# Substitutions in a minibinder against Valyl-tRNA synthetase modifier

Target, Valyl-tRNA synthetase modifier: MKKLFAVLILAAISTQSFAMRNSMCEAKQDQREYDNCYNLAINGGMTRMKGNYSRIMSSSNVPQNEKDVIPKFHKKWLKEVEKQCGNDSVCFYDNLSDRNMEIERYMVKYNLTPM

Starting binder: MRKITLKEFPLLLLDSIEEVLKERPDLKDEQELQDFVIKRFLEKMKEQFPDSPPEVIRNFYYNYFDYLSGIGISAMENGLTPEEFEKVKREVRG

Predicted structure:
């Protein structure tokens, strides 16, 4: 019963993640342009994530004990996404977009301006 | 006073990217490029569209920034001609 509830909660979260597709990339009709679009969006999104982390780590608003665990959580997140997605760029971008939204909500909690 | 439209938003961002790359051909760092681009973009927004609401700026990240700043990073690393920038602008216009 508890494991079934956990699976249902994760499925609901995954459904919301599917709404995070990149609209500019989804408008591409050529497969090569579509794939290239997502690769470019991943590069931009990963760079944005690193900038968000840098702002968190340099801020006096964020408690040091929370800063200390962020690199571990990032490494764990990245490993999980790489395992889930493999070489699927759309899957990777969906997870990246969701993660940036979570990080940016965390930043707003501490009065930091997201990237 | 005029609010920015969804078509103008990505074009203003592309203009900002092109200007940063021209003014700073020495840039090598991806995060520094994004920082200069967003600073230039916000200056343009304040000058041209001072009445644009914050939700339009937030929509900017979800629809445009990752892809377009990714184009800027690729241009910084690999070079992009003025003709190639105009091609991207045409694609954004539809």
């Amino acid at each position: 019963m508890k494991k079934l509830f956990a699976v249902l909660i994760l499925a609901a979260i995954s459904t919301q993640s599917f709404a995070m597709r990149n609209s500019m990339c989804e408008a591409k009709q050529d497969q090569r342009e579509y794939d290239n679009c997502y690769n470019l969006a991943i590069n931009g999104g990963m760079t944005r994530m690193k900038g968000n982390y840098s702002r968190i780590m340099s801020s006096s608003n964020v408690p040091q004990n929370e800063k200390d665990v962020i690199p571990k959580f990032h490494k764990k997140w990245l490993k999980e996404v790489e395992k889930q997605c493999g070489n699927d760029s759309v899957c990777f971008y969906d997870n990246l977009s969701d993660r940036n939204m979570e990080i940016e909500r965390y930043m707003v909690k501490y009065n930091l301006t997201p990237m | 006073m005029r609010k920015i439209t969804l078509k103008e938003f990505p074009l203003l961002l592309l203009d900002s990217i092109e200007e940063v790359l021209k003014e700073r051909p020495d840039l090598k760092d991806e995060q520094e490029l994004q920082d200069f681009v967003i600073k230039r973009f916000l200056e343009k927004m304040k000058e041209q569209f001072p009445d644009s609401p914050p939700e339009v700026i937030r929509n900017f990240y979800y629809n445009y920034f990752d892809y377009l700043s990714g184009i800027g990073i690729s241009a910084m690393e690999n070079g992009l001609t003025p003709e190639e920038f105009e091609k991207v602008k045409r694609e954004v216009r539809g």

All structures and outcomes described here were computed predictions, and none was checked by experiment.

## E30Q+Y67Q

The first candidate, E30Q+Y67Q, scored far below the starting design. Binder Tyr67 had rested against target Met24, Cys37, Leu40 and Ala41 and hydrogen-bonded to Lys28, while binder Glu30 had touched target Thr47. The candidate could not be placed reliably. Glutamine probably covered the hydrophobic patch less well than an aromatic ring, although either substitution could have been responsible.

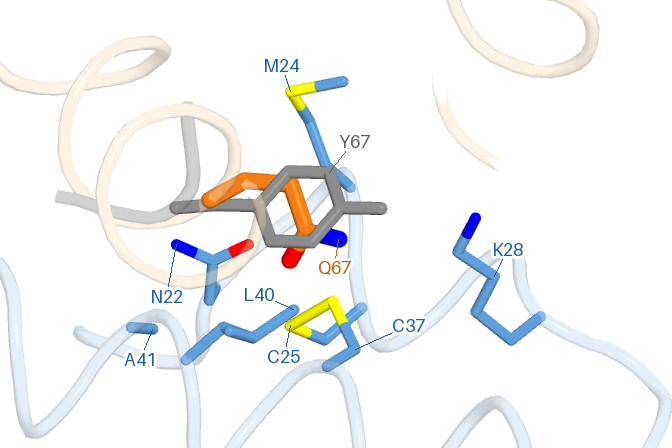
Y67Q overlaid on the earlier pose, with the old side chain gray, the new one orange and target residues, including Met24, Cys37 and Leu40, blue. Dashes in these pictures mark polar contacts in a single prediction; the text follows the consensus of the predictions, so the two can differ.

## E30K+L68K

E30K+L68K brought a large predicted loss. It reversed the charge beside target Thr47 and replaced binder Leu68, a nonpolar partner of target Met24, with lysine. No dependable binding mode emerged, perhaps partly because burying a charge against methionine is costly.

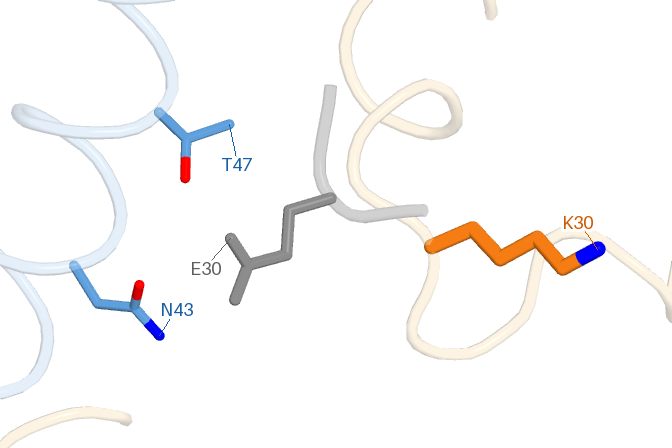
E30K superimposed on the earlier pose, near target Asn43 and Thr47.

## D66T

Predicted affinity fell sharply with D66T alone. Binder Asp66 had nestled against target Ala41, Gly44, Gly45 and Tyr93, forming a salt bridge with Arg48 and a hydrogen bond with Tyr93. The new arrangement was uncertain, but threonine has no charge to pair with arginine, and its branch close to the backbone may have fitted poorly.

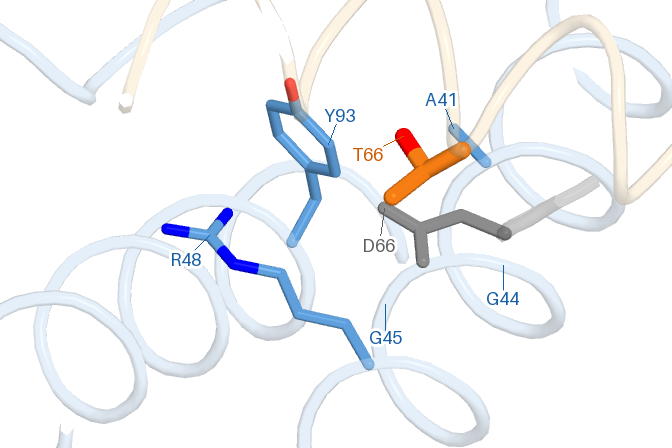
D66T among target Ala41, Gly44, Gly45, Arg48 and Tyr93.

## Q31A+D66G+L68I

Q31A+D66G+L68I was predicted to destabilize the complex severely. It shortened binder Gln31 beside target Lys50 and Gly51, removed the carboxylate paired with target Arg48, and reshaped the contact with target Met24. No trustworthy structure resulted. Given D66T, losing the aspartate was a likely contributor.

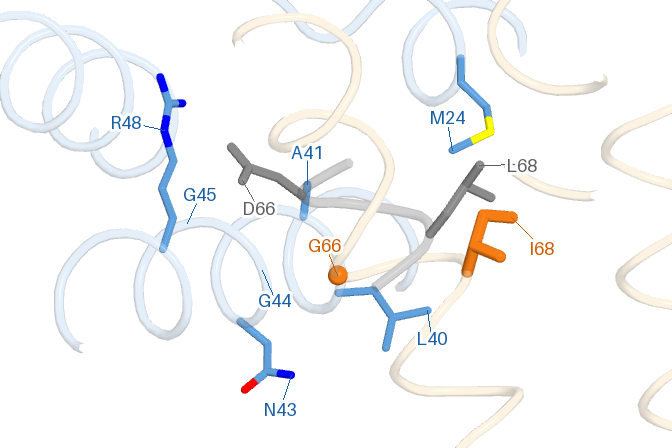
D66G and L68I with target Met24, Ala41, Gly44 and Arg48.

## Q31V

Q31V gave a predicted gain and became the running best. Binder Val31 lay against target Lys50 and Gly51, as glutamine had. Glycine leaves the helix surface exposed, and a compact nonpolar side chain may have covered it better.

Elsewhere, binder Glu30 gained a salt bridge to target Lys50, and binder Tyr62 met target Arg48 and hydrogen-bonded to Glu104. Binder Gln34 lost its contact with target Met115, and binder Tyr61 let go of target Arg48 and the Met115 backbone. The benefit may thus have been partly indirect.

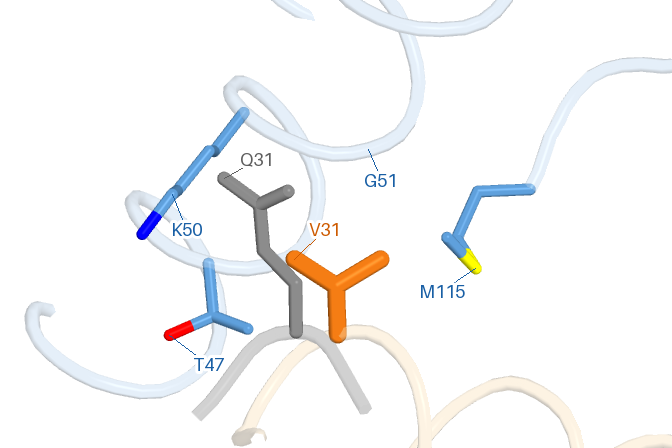
Q31V beside target Thr47, Lys50 and Gly51.

## E30K+R58K+S74I

Against the new running best, E30K+R58K+S74I was a large predicted loss, and its placement was unresolved. Lysine at binder position 30 could have turned the salt bridge with target Lys50 into repulsion. Binder Arg58 had lacked a consistent partner, and Ser74 had only grazed target Leu40.

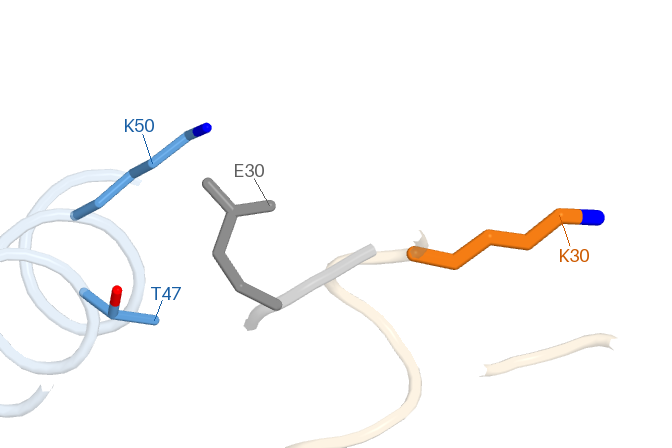
E30K laid over the earlier pose, with target Thr47 and Lys50.

## R58E+L68E+I71L

R58E+L68E+I71L was predicted to weaken binding greatly. Binder Leu68 had leaned on target Met24, Ile71 had brushed target Leu40, and Arg58 had made no lasting contact. Without a credible pose the cause stayed open, but a charge facing the methionine was again a suspect.

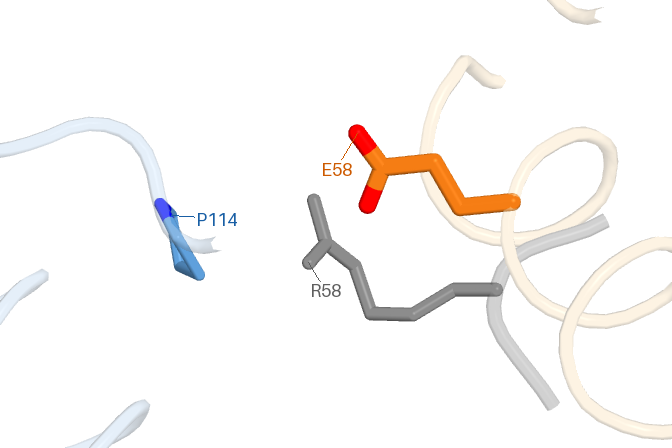
R58E overlaid on the earlier pose, near target Pro114.

## L14I+N63D+G70E

L14I+N63D+G70E scored far below the running best and gave no reliable complex. The backbone of binder Asn63 had hydrogen-bonded to target Asn22, binder Gly70 had skimmed target Leu40 and Gly44, and binder Leu14 had no regular partner. Glutamate may have lacked room where glycine had fitted.

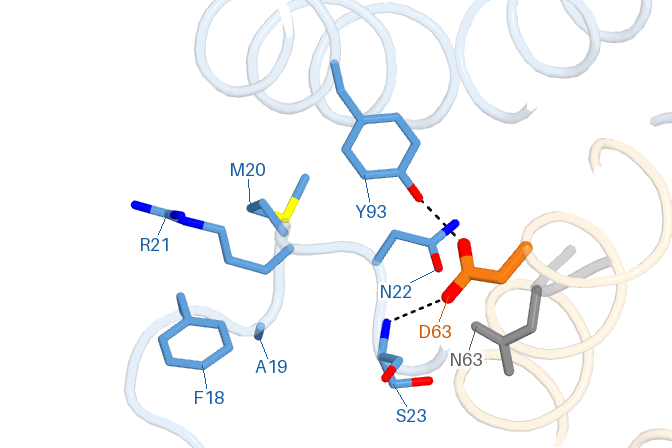
N63D near target Arg21, Asn22, Ser23 and Tyr93.

## V31N+I38Y

With V31N+I38Y, predicted affinity fell steeply. Binder Val31 had covered target Lys50 and Gly51, and binder Ile38 had touched target Met115. The new contacts could not be established, but making one nonpolar side chain polar and the other much bulkier plausibly spoiled the fit.

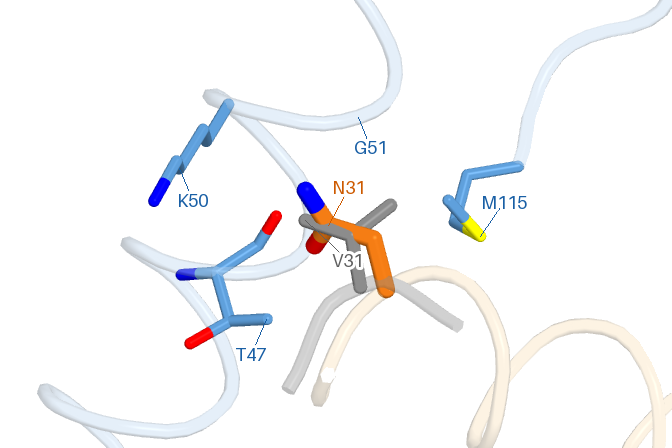
V31N superimposed on the earlier pose, beside target Lys50 and Gly51.

## G70N

G70N by itself was predicted to destabilize the complex strongly, leaving its geometry undetermined. Binder Gly70 had made only glancing contact with target Leu40 and Gly44. Its value probably lay in having no side chain, which would let the two helices approach closely.

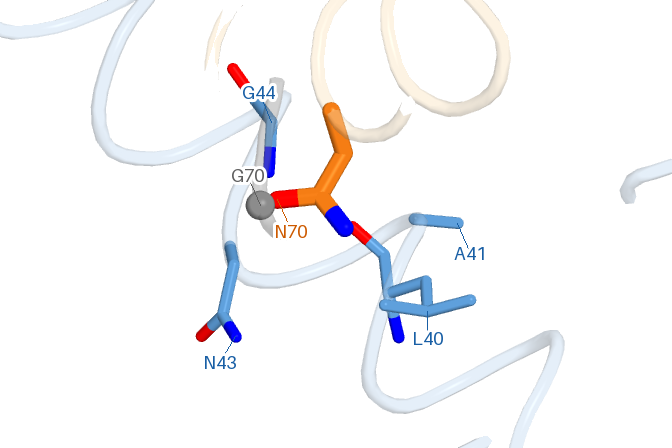
G70N facing target Leu40, Ala41, Asn43 and Gly44.

## E30L+V31E+Y64L

E30L+V31E+Y64L produced a large predicted loss. It removed the acid paired with target Lys50, put a charge beside target Gly51 and took an aromatic ring away from target Met24. No convincing pose was found, and the three effects could not be separated.

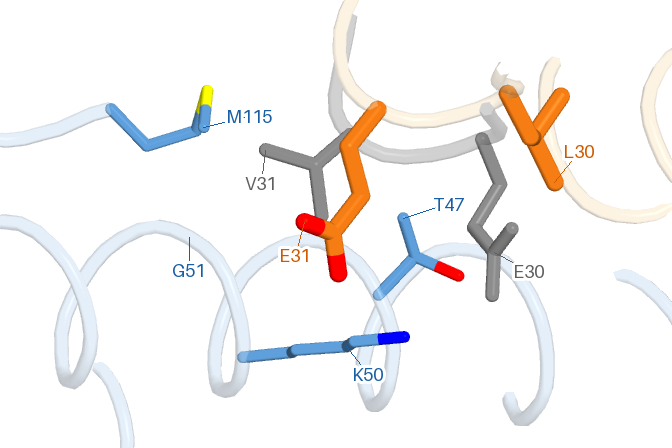
V31E and E30L laid over the earlier pose, with target Thr47, Lys50 and Gly51.

## Y62E+V88P

Y62E+V88P was predicted to strengthen binding, and both substitutions joined Q31V in the running best. Binder Tyr62 had contacted target Arg48, Met101 and Glu104, hydrogen-bonding to the last. Glutamate instead formed a salt bridge with Arg48, though it sat near the like charge of Glu104, and binder Phe65 lost its contact with Arg48.

Neither valine nor proline at binder position 88 engaged the target steadily. The new charge pair may have helped, but so might an indirect effect of proline on the binder's fourth helix.

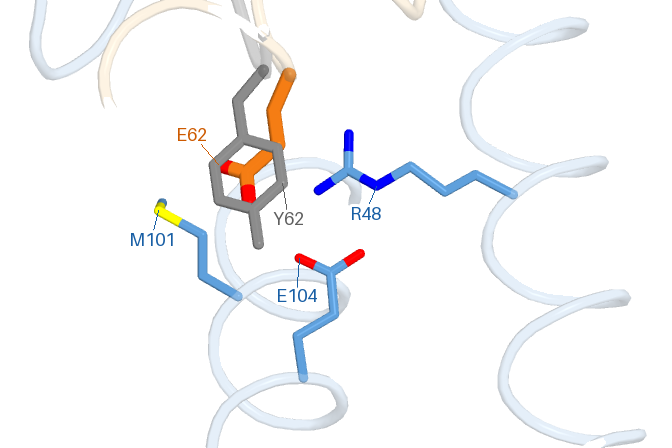
Y62E with target Arg48, Met101 and Glu104.

## E62Y+E77N+L80Y

Predicted affinity rose with E62Y+E77N+L80Y, which became the running best. The restored binder Tyr62 lay against target Met101, giving up both the Arg48 salt bridge and the repulsion from Glu104. Binder positions 77 and 80 had no persistent target contact before or after. Binder Val92 reached target Met24, while binder Tyr67 lost its hydrogen bond to target Lys28.

Because opposite swaps at position 62 each accompanied a predicted gain, the accompanying substitutions probably mattered. The contacts did not explain how.

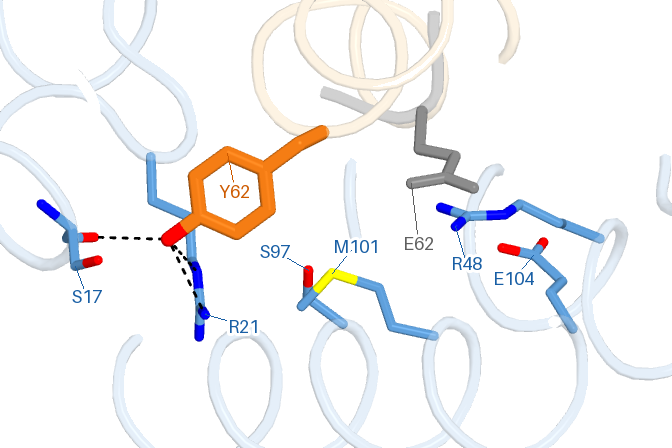
E62Y near target Arg48, Ser97, Met101 and Glu104.

## V31Q+N63D+G70E

V31Q+N63D+G70E scored far below the running best, with no well-defined complex. It undid the favorable valine, altered binder Asn63, which had hydrogen-bonded to target Ser23 and the Asn22 backbone, and filled the space at binder Gly70. The earlier single substitutions implicated positions 31 and 70, leaving the effect of N63D unknown.

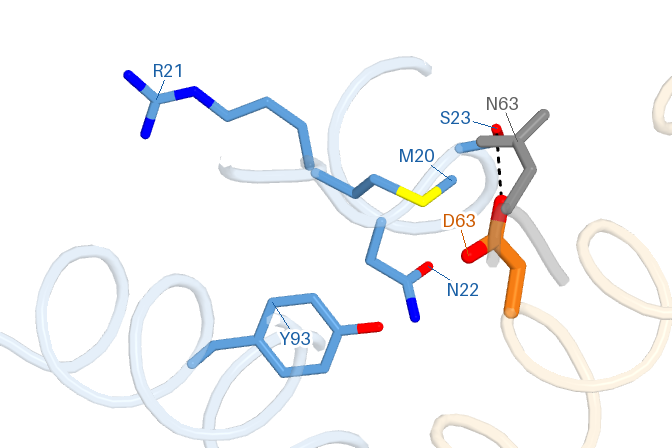
N63D beside target Asn22, Ser23 and Tyr93.

## Y64W

Y64W was predicted to weaken binding severely. Binder Tyr64 had rested on target Met24, and the tryptophan version could not be positioned with confidence. Aromatic character alone was apparently insufficient, perhaps because the larger ring did not fit.

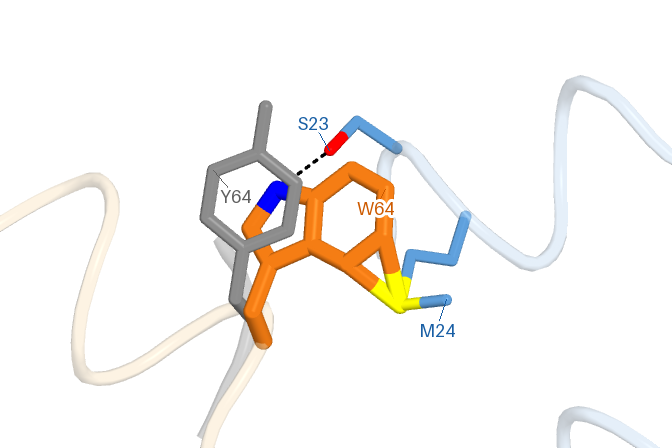
Y64W next to target Ser23 and Met24.

## D66L

D66L caused a large predicted loss. Binder Leu66 still touched target Ala41, Gly45 and Tyr93, but lost the Gly44 contact, the Arg48 salt bridge and the Tyr93 hydrogen bond. New interactions from binder Tyr61 to target Arg48, and from the binder's Asn63 backbone to target Asn22, did not compensate. The site appeared to need polar bonding as well as packing.

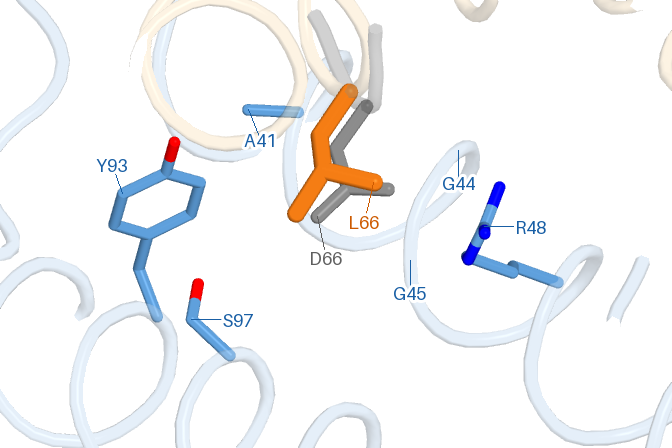
D66L among target Ala41, Gly45, Arg48 and Tyr93.

## Y67F+L68N+K87R

Predicted affinity fell sharply for Y67F+L68N+K87R, whose binding mode was unclear. Binder Tyr67 had covered target Met24, Cys25, Cys37, Leu40 and Ala41, binder Leu68 had touched Met24, and binder Lys87 had formed a salt bridge with target Glu33. Phenylalanine kept the ring and arginine the charge, making polar Asn68 a plausible but unproven cause.

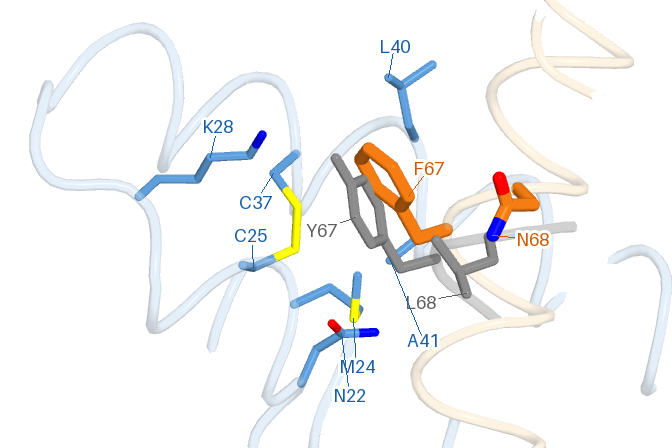
Y67F and L68N with target Met24, Cys25, Cys37 and Leu40.

## N59F+D66S

N59F+D66S scored below the running best. Binder Phe59 reached target Ile13, where asparagine had lacked a stable partner. Binder Ser66 touched target Ala41 and hydrogen-bonded to Arg48, but gave up the salt bridge and the contacts with Gly44, Gly45 and Tyr93. Binder Asn63 gained a backbone hydrogen bond to target Asn22, and binder Glu30 left target Thr47.

The predicted loss was milder than with other replacements of Asp66. Small, unbranched serine may have preserved part of its role, or Phe59 may have offset some damage.

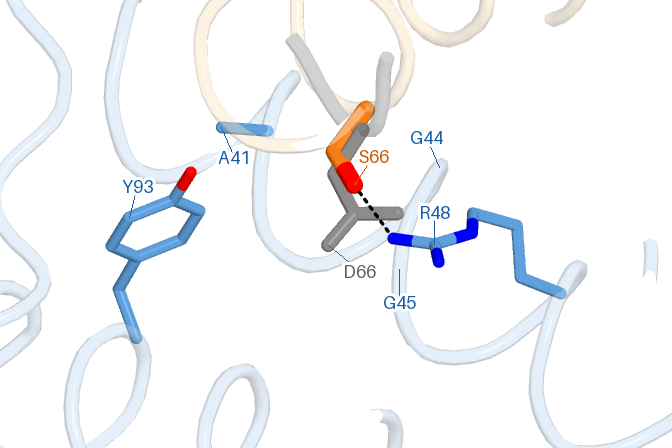
D66S with target Ala41, Arg48 and Tyr93.

## K3E+I71A

K3E+I71A was predicted to destabilize the complex greatly and yielded no dependable pose. Binder Lys3 had sat in a loop with no sustained target contact, and Ile71 had only brushed target Leu40. These contacts did not account for so large an effect.

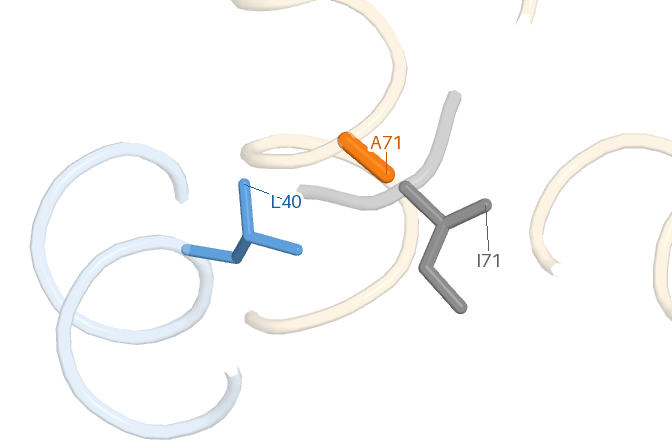
I71A near target Leu40.

## The best design and what the target favors

The overall best was the E62Y+E77N+L80Y candidate. It differed from the start by Q31V+E77N+L80Y+V88P, scored far above it and had a confidently predicted interface.

Final binder: MRKITLKEFPLLLLDSIEEVLKERPDLKDEVELQDFVIKRFLEKMKEQFPDSPPEVIRNFYYNYFDYLSGIGISAMNNGYTPEEFEKPKREVRG

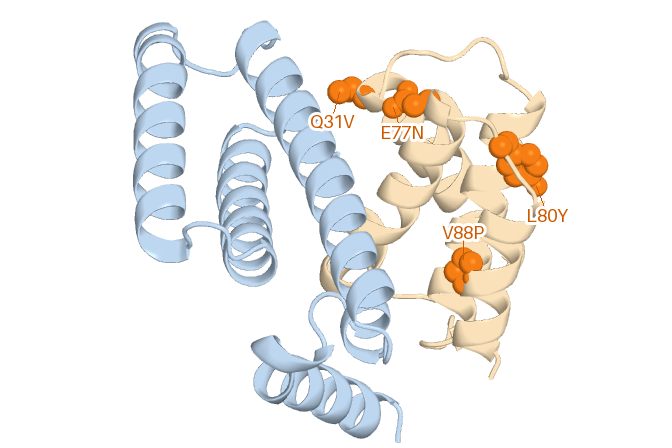
The whole final complex, with the target pale blue, the binder pale orange and side chains that differ from the start as orange spheres.

On the binder's third helix, the predictions favored Asp66 to bond with target Arg48 and Tyr93, and glycine at position 70 opposite target Leu40 and Gly44. They also favored covering the hydrophobic patch around target Met24 with binder Tyr64, Tyr67 and Leu68, although the latter two were changed only in combinations.

On the second helix, they favored compact, nonpolar Val31 against target Lys50 and Gly51, with binder Glu30 and Ile38 retained. Binder Gln34 hydrogen-bonded to the target backbone and binder Asp35 paired with target Arg55, but neither was varied. Position 62, on the third helix, accepted tyrosine or glutamate.

The predictions argued against replacing Asp66, adding a side chain at Gly70 or enlarging Tyr64 and, less directly, against lysine at binder position 30 or a polar or charged residue at position 68.